Client: How does a binder grip a site whose exposed hydrophobic side chains are bordered by arginines? The target is a thiol-disulfide oxidoreductase from Streptomycetaceae, and the design is a 64-residue minibinder.

Target sequence: MSEPVIVFDGTCGFCRTTVMHLARSRRLRLSGRLRAYQAVDLAIYGLTEQDARERMWLMHDGHLQGGAQAFAAWFATGSPVARRIGRALTLPGVRQVAEATYRLIARNRHRIPGPWEHTCAI

Starting design: SEKLVLLRILRIFAGLVAAAAKERVRRAERRDPGSERTRKLREDVERLIRDFAELMKDIEEDDD

A model of the two together, with the target as the first chain:
């Protein structure tokens, strides 16, 4: 059983902040190795650069999941709290809302208002 | 302050997910009122809302 790999946009401050806080959470206790897509050979995961720019991905045991479902799969590795949240993201109705919200955030991630350091990252 | 942006966006995301989950409970209550399945769904959604609150609190308390 290999450790999950989370492939994220390393040039995006919001993206880094998100994955760092989730990975450090004592309540979630998530498993997985974080890799910026800029620092890996994406062909190993069967991904193009465009795929990695558009959404976060999780690779585990040869299976890829992207977007909100990548978060659901990542949360499935964790504590009971994490697993409950992850399962909820897969429920009909909830899944569609989560994916739509994820796409909106991901498409606009470089425009998210925040500290002046965040805007300089682009 | 990047943490504060994350918490704002997470609050919005959690609210939308919770609203969708509550809609599932409302539909179940109309179709199958009083059933054990509907009761369990309501309880699971109430727990989900608390789980998101606990996560946001954990992030707030995390040392940067």
């Amino acid at each position: 059983m290999s450790e999950p790999v989370i492939v994220f946009d390393g040039t995006c401050g919001f993206c880094r902040t998100t994955v760092m806080h989730l990975a450090r959470s004592r309540r979630l206790r998530l498993s997985g190795r974080l890799r910026a897509y800029q620092a890996v050979d994406l062909a190993i995961y069967g991904l193009t650069e465009q795929d990695a720019r558009e959404r976060m991905w999780l690779m585990h045991d040869g299976h890829l999941q992207g977007g909100a479902q990548a978060f659901a799969a990542w949360f499935a590795t964790g504590s009971p709290v994490a697993r409950r949240i992850g399962r909820a993201l897969t429920l009909p109705g909830v899944r569609q809302v989560a994916e739509a919200t994820y796409r909106l955030i991901a498409r606009n991630r470089h425009r998210i208002p925040g500290p002046w350091e965040h805007t300089c990252a682009i | 302050s990047e943490k504060l942006v994350l918490l704002r966006i997470l609050r919005i995301f959690a609210g939308l997910v919770a609203a969708a989950a509550k809609e599932r409970v409302r539909r179940a209550e109309r179709r199958d009122p009083g059933s054990e399945r509907t009761r369990k769904l309501r309880e699971d959604v109430e727990r989900l809302i608390r789980d998101f609150a606990e996560l946001m609190k954990d992030i707030e308390e995390d040392d940067d």

Consultant: It has to cover the nonpolar surface while accommodating the charges around it. This design uses two helices, with a mostly hydrophobic face and several acidic residues toward the C-terminus. Every structure and binding outcome here is a computed prediction, not a measurement.

Client: What happens in the first step, E2R/R47M/L55E/I59V?

Consultant: Predicted affinity falls sharply. No reliable pose emerges, so the new contacts are unknown. Binder Leu55 normally rests on target Leu22 and Leu28, where a charged glutamate is plausibly costly, but the four substitutions cannot be separated. The starting design stays.

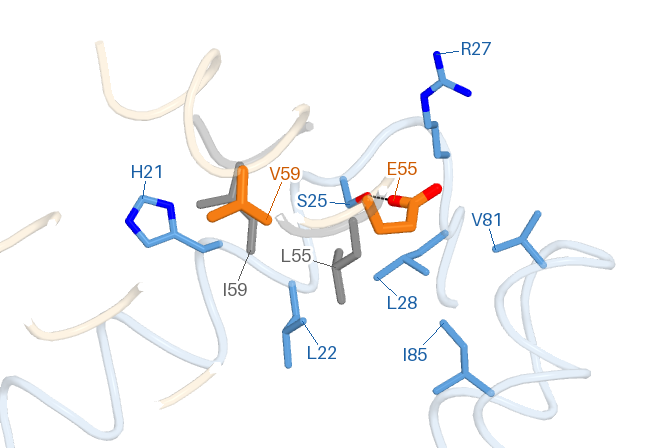
L55E and I59V near target His21, Leu22 and Leu28, with old side chains in gray, new ones in orange and target residues in blue. The close-ups each come from a single predicted structure, whose polar contacts are dashed; the text follows the consensus of the predictions, so the two can differ.

Client: And D62A, in the binder's tail?

Consultant: It scores level with the start and is not kept. Binder Asp62 hydrogen-bonds to target His21 and forms a salt bridge with target Arg24, while alanine makes no lasting contact. Those polar links appear dispensable, perhaps because water competes for them.

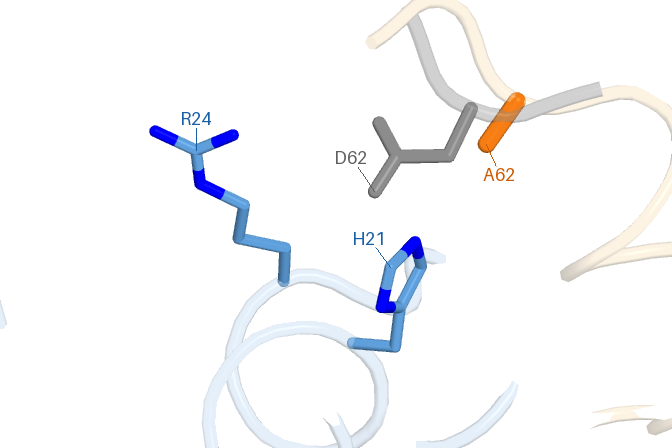
D62A beside target His21 and Arg24.

Client: What about A20I, on the first helix?

Consultant: Computed binding is essentially unchanged, so alanine stays. It touches target Val94 and Val97, whereas isoleucine reaches only Val94. Elsewhere some contacts form and others disappear, including binder Val17 against target Leu89. The extra bulk seems to redistribute the packing without improving it.

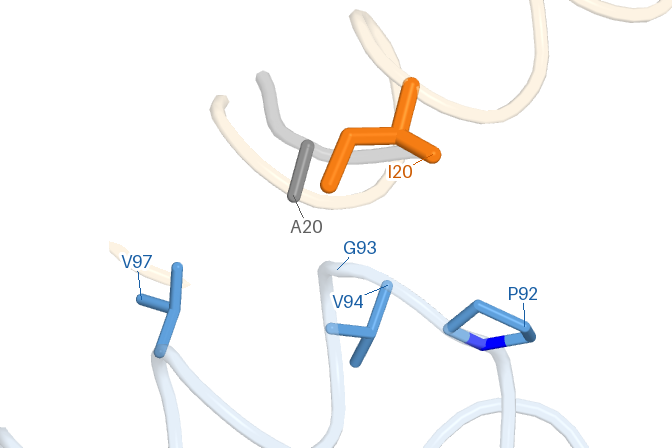
A20I near target Val94 and Val97.

Client: How does D62Y fare?

Consultant: It is far inferior by the score and is dropped. Tyrosine lies against target Arg24, without the aspartate's salt bridge or its hydrogen bond to target His21. Alanine loses those harmlessly, so the bulky ring may be responsible, though the contacts do not show how.

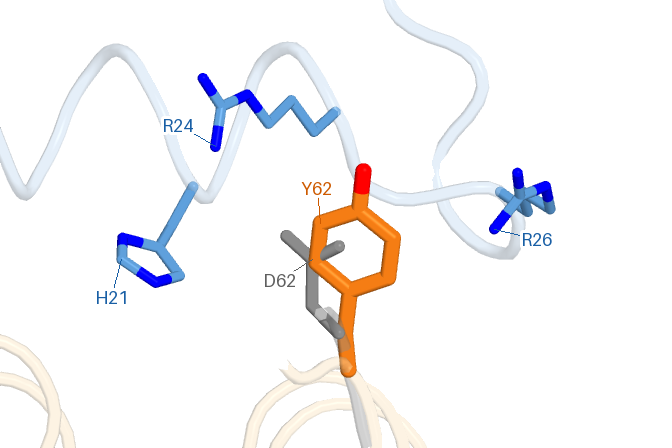
D62Y with target His21, Arg24 and Arg26.

Client: What does L16F/R24Q/L48R/L55A do?

Consultant: It underperforms badly in silico, with no dependable pose, and is discarded. In the start, binder Leu48 covers target Ile85 and Ala88, so arginine would bring charge to a nonpolar patch near target Arg84. Binder Leu55 also shrinks, and binder Arg24, which bonds to the backbone of target Pro92, is replaced. Any of these could contribute.

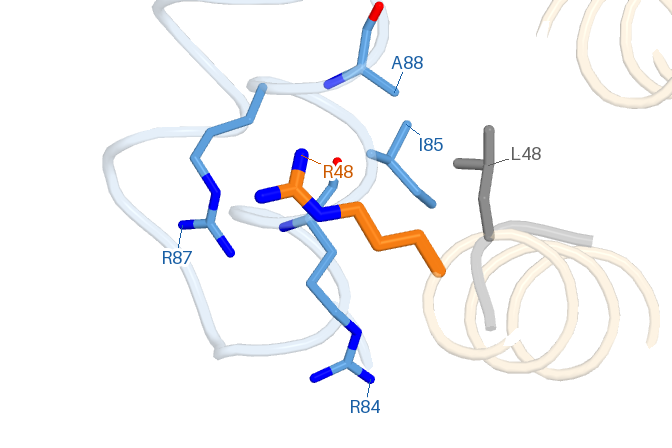
L48R, laid onto the earlier design's pose, near target Arg84, Ile85 and Ala88.

Client: And E54A, on the second helix?

Consultant: Predicted affinity holds steady, and glutamate is retained. Alanine still touches target Arg27 but cannot form the glutamate's salt bridge. Binder Asp58 pairs with that arginine instead, which may compensate.

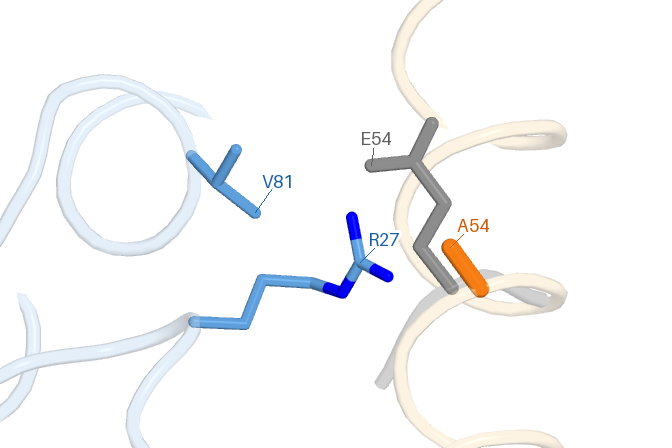
E54A near target Arg27 and Val81.

Client: What comes of I9T/F13Y/L48V/D58N?

Consultant: Computed binding goes down steeply, so none is adopted. Binder Thr9 no longer reaches target Ile112, and binder Val48 loses target Ile85. Binder Tyr13 gains a hydrogen bond to the backbone of target Ala98 but leaves target Leu89, while binder Asn58 lacks the aspartate's bonds to target Ser25 and Arg26. Thinner hydrophobic packing is a likely factor, though no substitution is isolated.

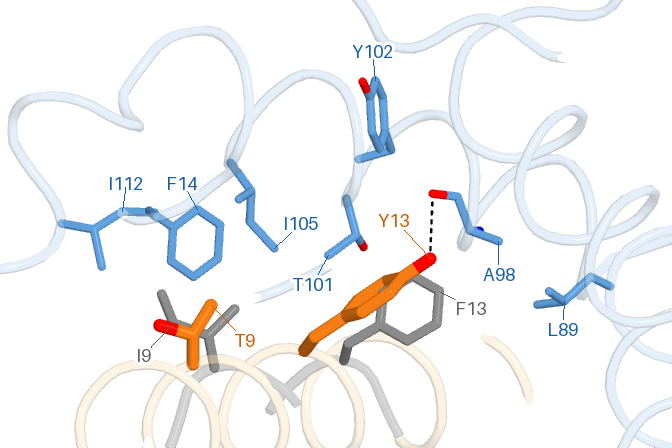
F13Y and I9T among target Phe14, Leu89, Ala98, Ile105 and Ile112.

Client: How about E2P, at the start of the first helix?

Consultant: Predicted affinity rises, making this the best design so far. Glutamate hydrogen-bonds to target Thr17. Proline gives up that bond but stays against the threonine and adds contacts with target Pro115 and Trp116. Its ring probably suits those nonpolar rings, and proline is well tolerated in a helix's first turn.

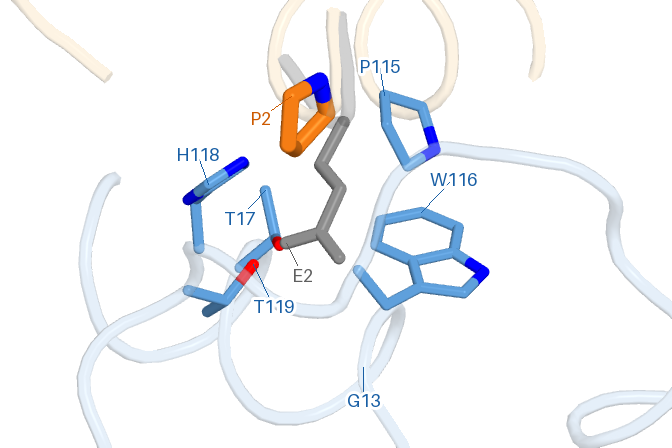
E2P near target Thr17, Pro115 and Trp116.

Client: With that proline in place, what does K57E do?

Consultant: It scores on a par with the best design so far and is set aside. Neither lysine nor glutamate at binder position 57 holds a contact with the target, consistent with the charge reversal mattering little.

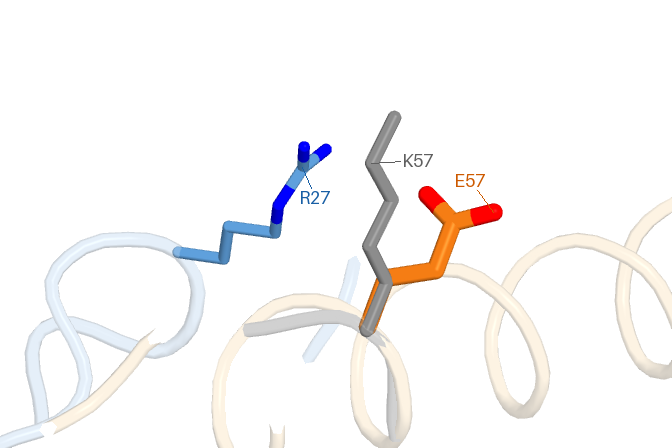
K57E with target Arg27.

Client: And V5T?

Consultant: That is inferior by the score, so valine stays. Binder Val5 leans on target Trp116. Threonine keeps that contact and adds a hydrogen bond to the backbone of target Pro113. The two are similar in shape, suggesting that the bond does not repay the cost of taking a hydroxyl out of water beside the tryptophan.

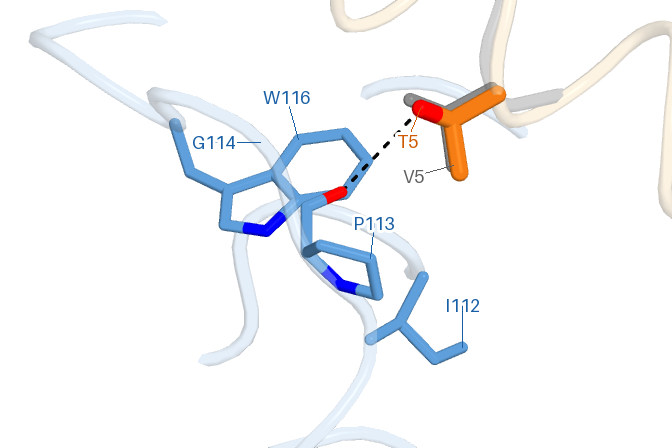
V5T near target Pro113 and Trp116.

Client: What follows from V5I/A20E/D51Y/D62E?

Consultant: Predicted affinity falls a long way, no trustworthy pose is found, and the set is rejected. Binder Glu20 would put charge where alanine meets target Val94 and Val97. Binder Tyr51 would remove the aspartate's salt bridge to target Arg84 and might crowd target Val81 and Ile85. Both explanations are conjecture.

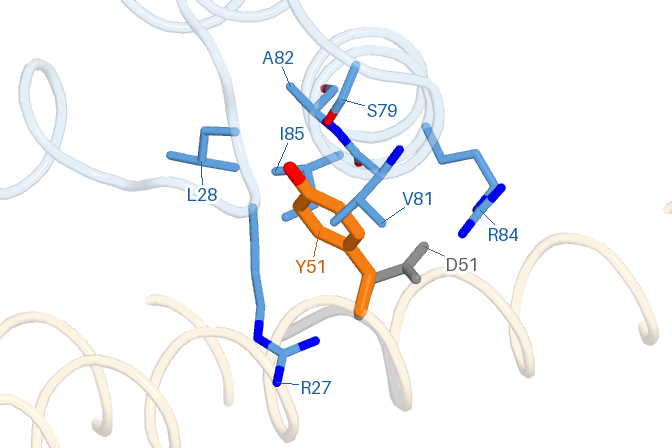
D51Y, laid onto the earlier design's pose, near target Val81, Arg84 and Ile85.

Client: What about E23R/R47Q/K57E/D62A?

Consultant: It outperforms the best design so far in silico, and all four substitutions are carried forward. Binder Gln47 keeps the arginine's contact with target Arg84 without setting two positive charges together, a plausible benefit. Binder Arg23 just grazes target Val97, binder Ala62 only brushes target His21, and binder Glu57 has no stable contact. K57E and D62A each make little difference alone in earlier steps, which points toward the other two or the combination, without proving either.

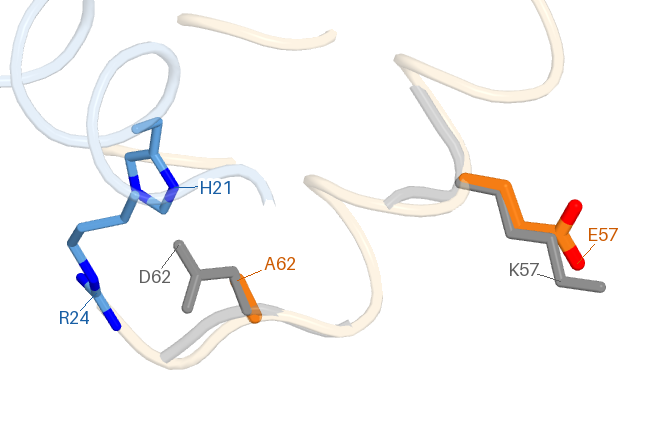
D62A and K57E, with target His21 and Arg24.

Client: From there, how does P2I/V17S/D58N/A62Q do?

Consultant: It scores far below the best design so far, lacks a credible pose and is not kept. It replaces the proline against target Trp116, puts a polar serine where binder Val17 meets target Leu89, and neutralizes binder Asp58 near target Arg27. Their individual costs are unknown.

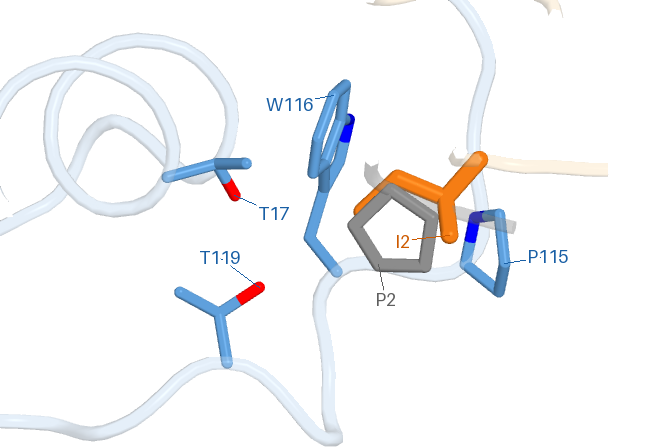
P2I, laid onto the earlier design's pose, near target Thr17, Pro115 and Trp116.

Client: And K40R/A53D/D63P/D64N?

Consultant: Computed binding stays about where it is, and the design is left as it stands. Binder positions 40 and 53 have no persistent target contact before or after. Binder Pro63 loses the aspartate's backbone hydrogen bond to target Arg24 and lightly touches target His21, while binder Asn64 still bonds to that histidine, now through its backbone. The tail seems adaptable.

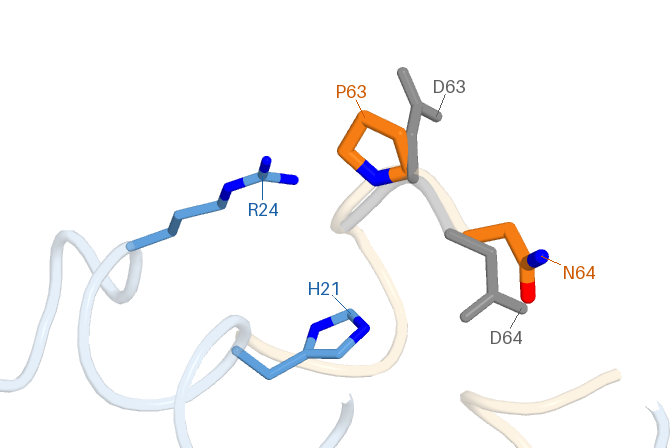
D64N and D63P near target His21 and Arg24.

Client: What is the result of P2E/R24V/D51A/E54D?

Consultant: It is greatly inferior by the score and goes no further. Binder Glu2 keeps only target Trp116 of the proline's three partners. Binder Val24 cannot make the arginine's bond to the backbone of target Pro92, and binder Ala51 loses target Val81 and the salt bridge to target Arg84. Binder Asp54 still pairs with target Arg27. Undoing the proline probably costs something, but the other losses may matter as much.

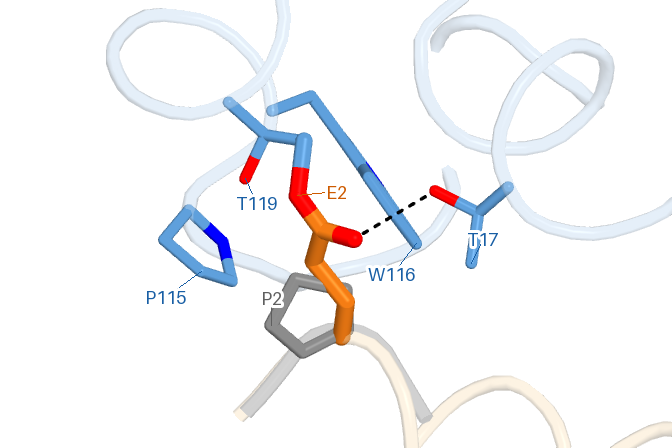
P2E near target Thr17, Pro115 and Trp116.

Client: What does L16W bring?

Consultant: Predicted affinity is roughly the same, so leucine remains. Here it only skims target Val97 and Thr101, whereas tryptophan settles against target Thr101 and Leu104. Binder Val17 also reaches target Ala98, while binder Asp64 loses its bond to target His21. The large ring appears tolerated, but the added contact yields no clear gain.

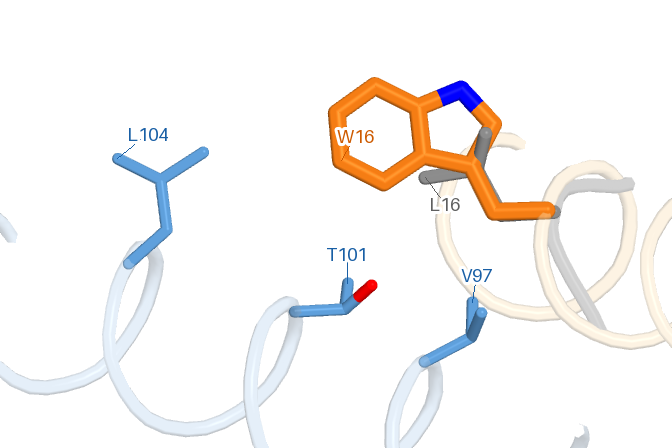
L16W near target Val97, Thr101 and Leu104.

Client: And S1A/R23S/D51R/I59K?

Consultant: Computed binding goes down heavily, with no convincing pose, so these are rejected. Binder Arg51 would turn the salt bridge with target Arg84 into a meeting of like charges, and binder Lys59 would replace the isoleucine resting on target His21. Repulsion is a reasonable suspect, though untested alone.

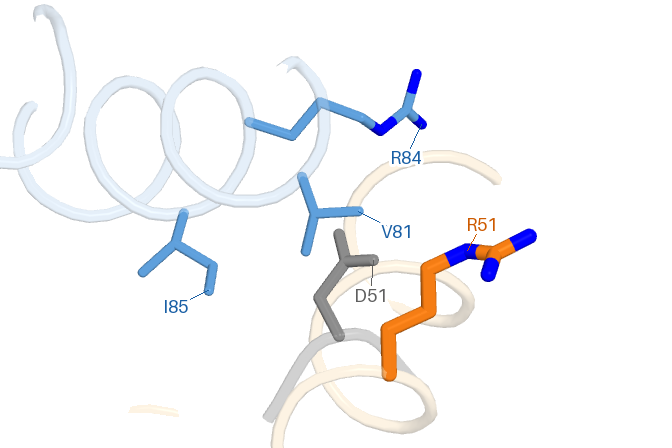
D51R near target Val81, Arg84 and Ile85.

Client: Which design is best overall?

Consultant: The one carrying E2P/E23R/R47Q/K57E/D62A. It scores far above the start, and its interface is predicted with confidence.

Final design: SPKLVLLRILRIFAGLVAAAAKRRVRRAERRDPGSERTRKLREDVEQLIRDFAELMEDIEEADD

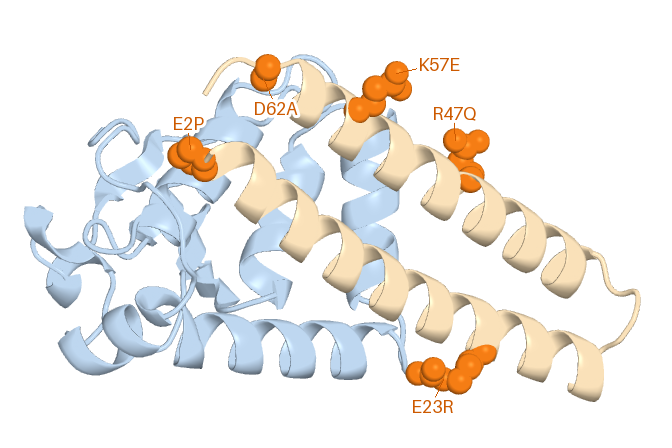
The final complex, with the target in pale blue, the binder in pale orange and side chains that differ from the start as orange spheres.

Client: What does this target want from a binder?

Consultant: The predictions favor a continuous hydrophobic face. On the binder's first helix, Pro2 and Val5 meet target Trp116, Leu6 and Ile9 cover target Phe14, Phe13 and Val17 meet target Leu89, and Ala20 suffices against target Val94 and Val97. On the second, binder Leu48 and Phe52 cover target Ile85, Leu55 meets target Leu22 and Leu28, and Ile59 rests on target His21. Single substitutions support proline at binder position 2 and a nonpolar residue at 5, while most other preferences are inferred from contacts and grouped changes.

Around that face, the predictions favor binder Asp51 opposite target Arg84, probably with a neutral residue at binder position 47, an acid within reach of target Arg27, and binder Arg24 bonded to the backbone of target Pro92. They suggest avoiding polar or charged groups in the hydrophobic face, positive charge beside target Arg84, and tyrosine at binder position 62. Extra bulk at binder positions 16 and 20 brings no predicted gain, and the salt bridges from binder positions 54 and 62 each appear expendable.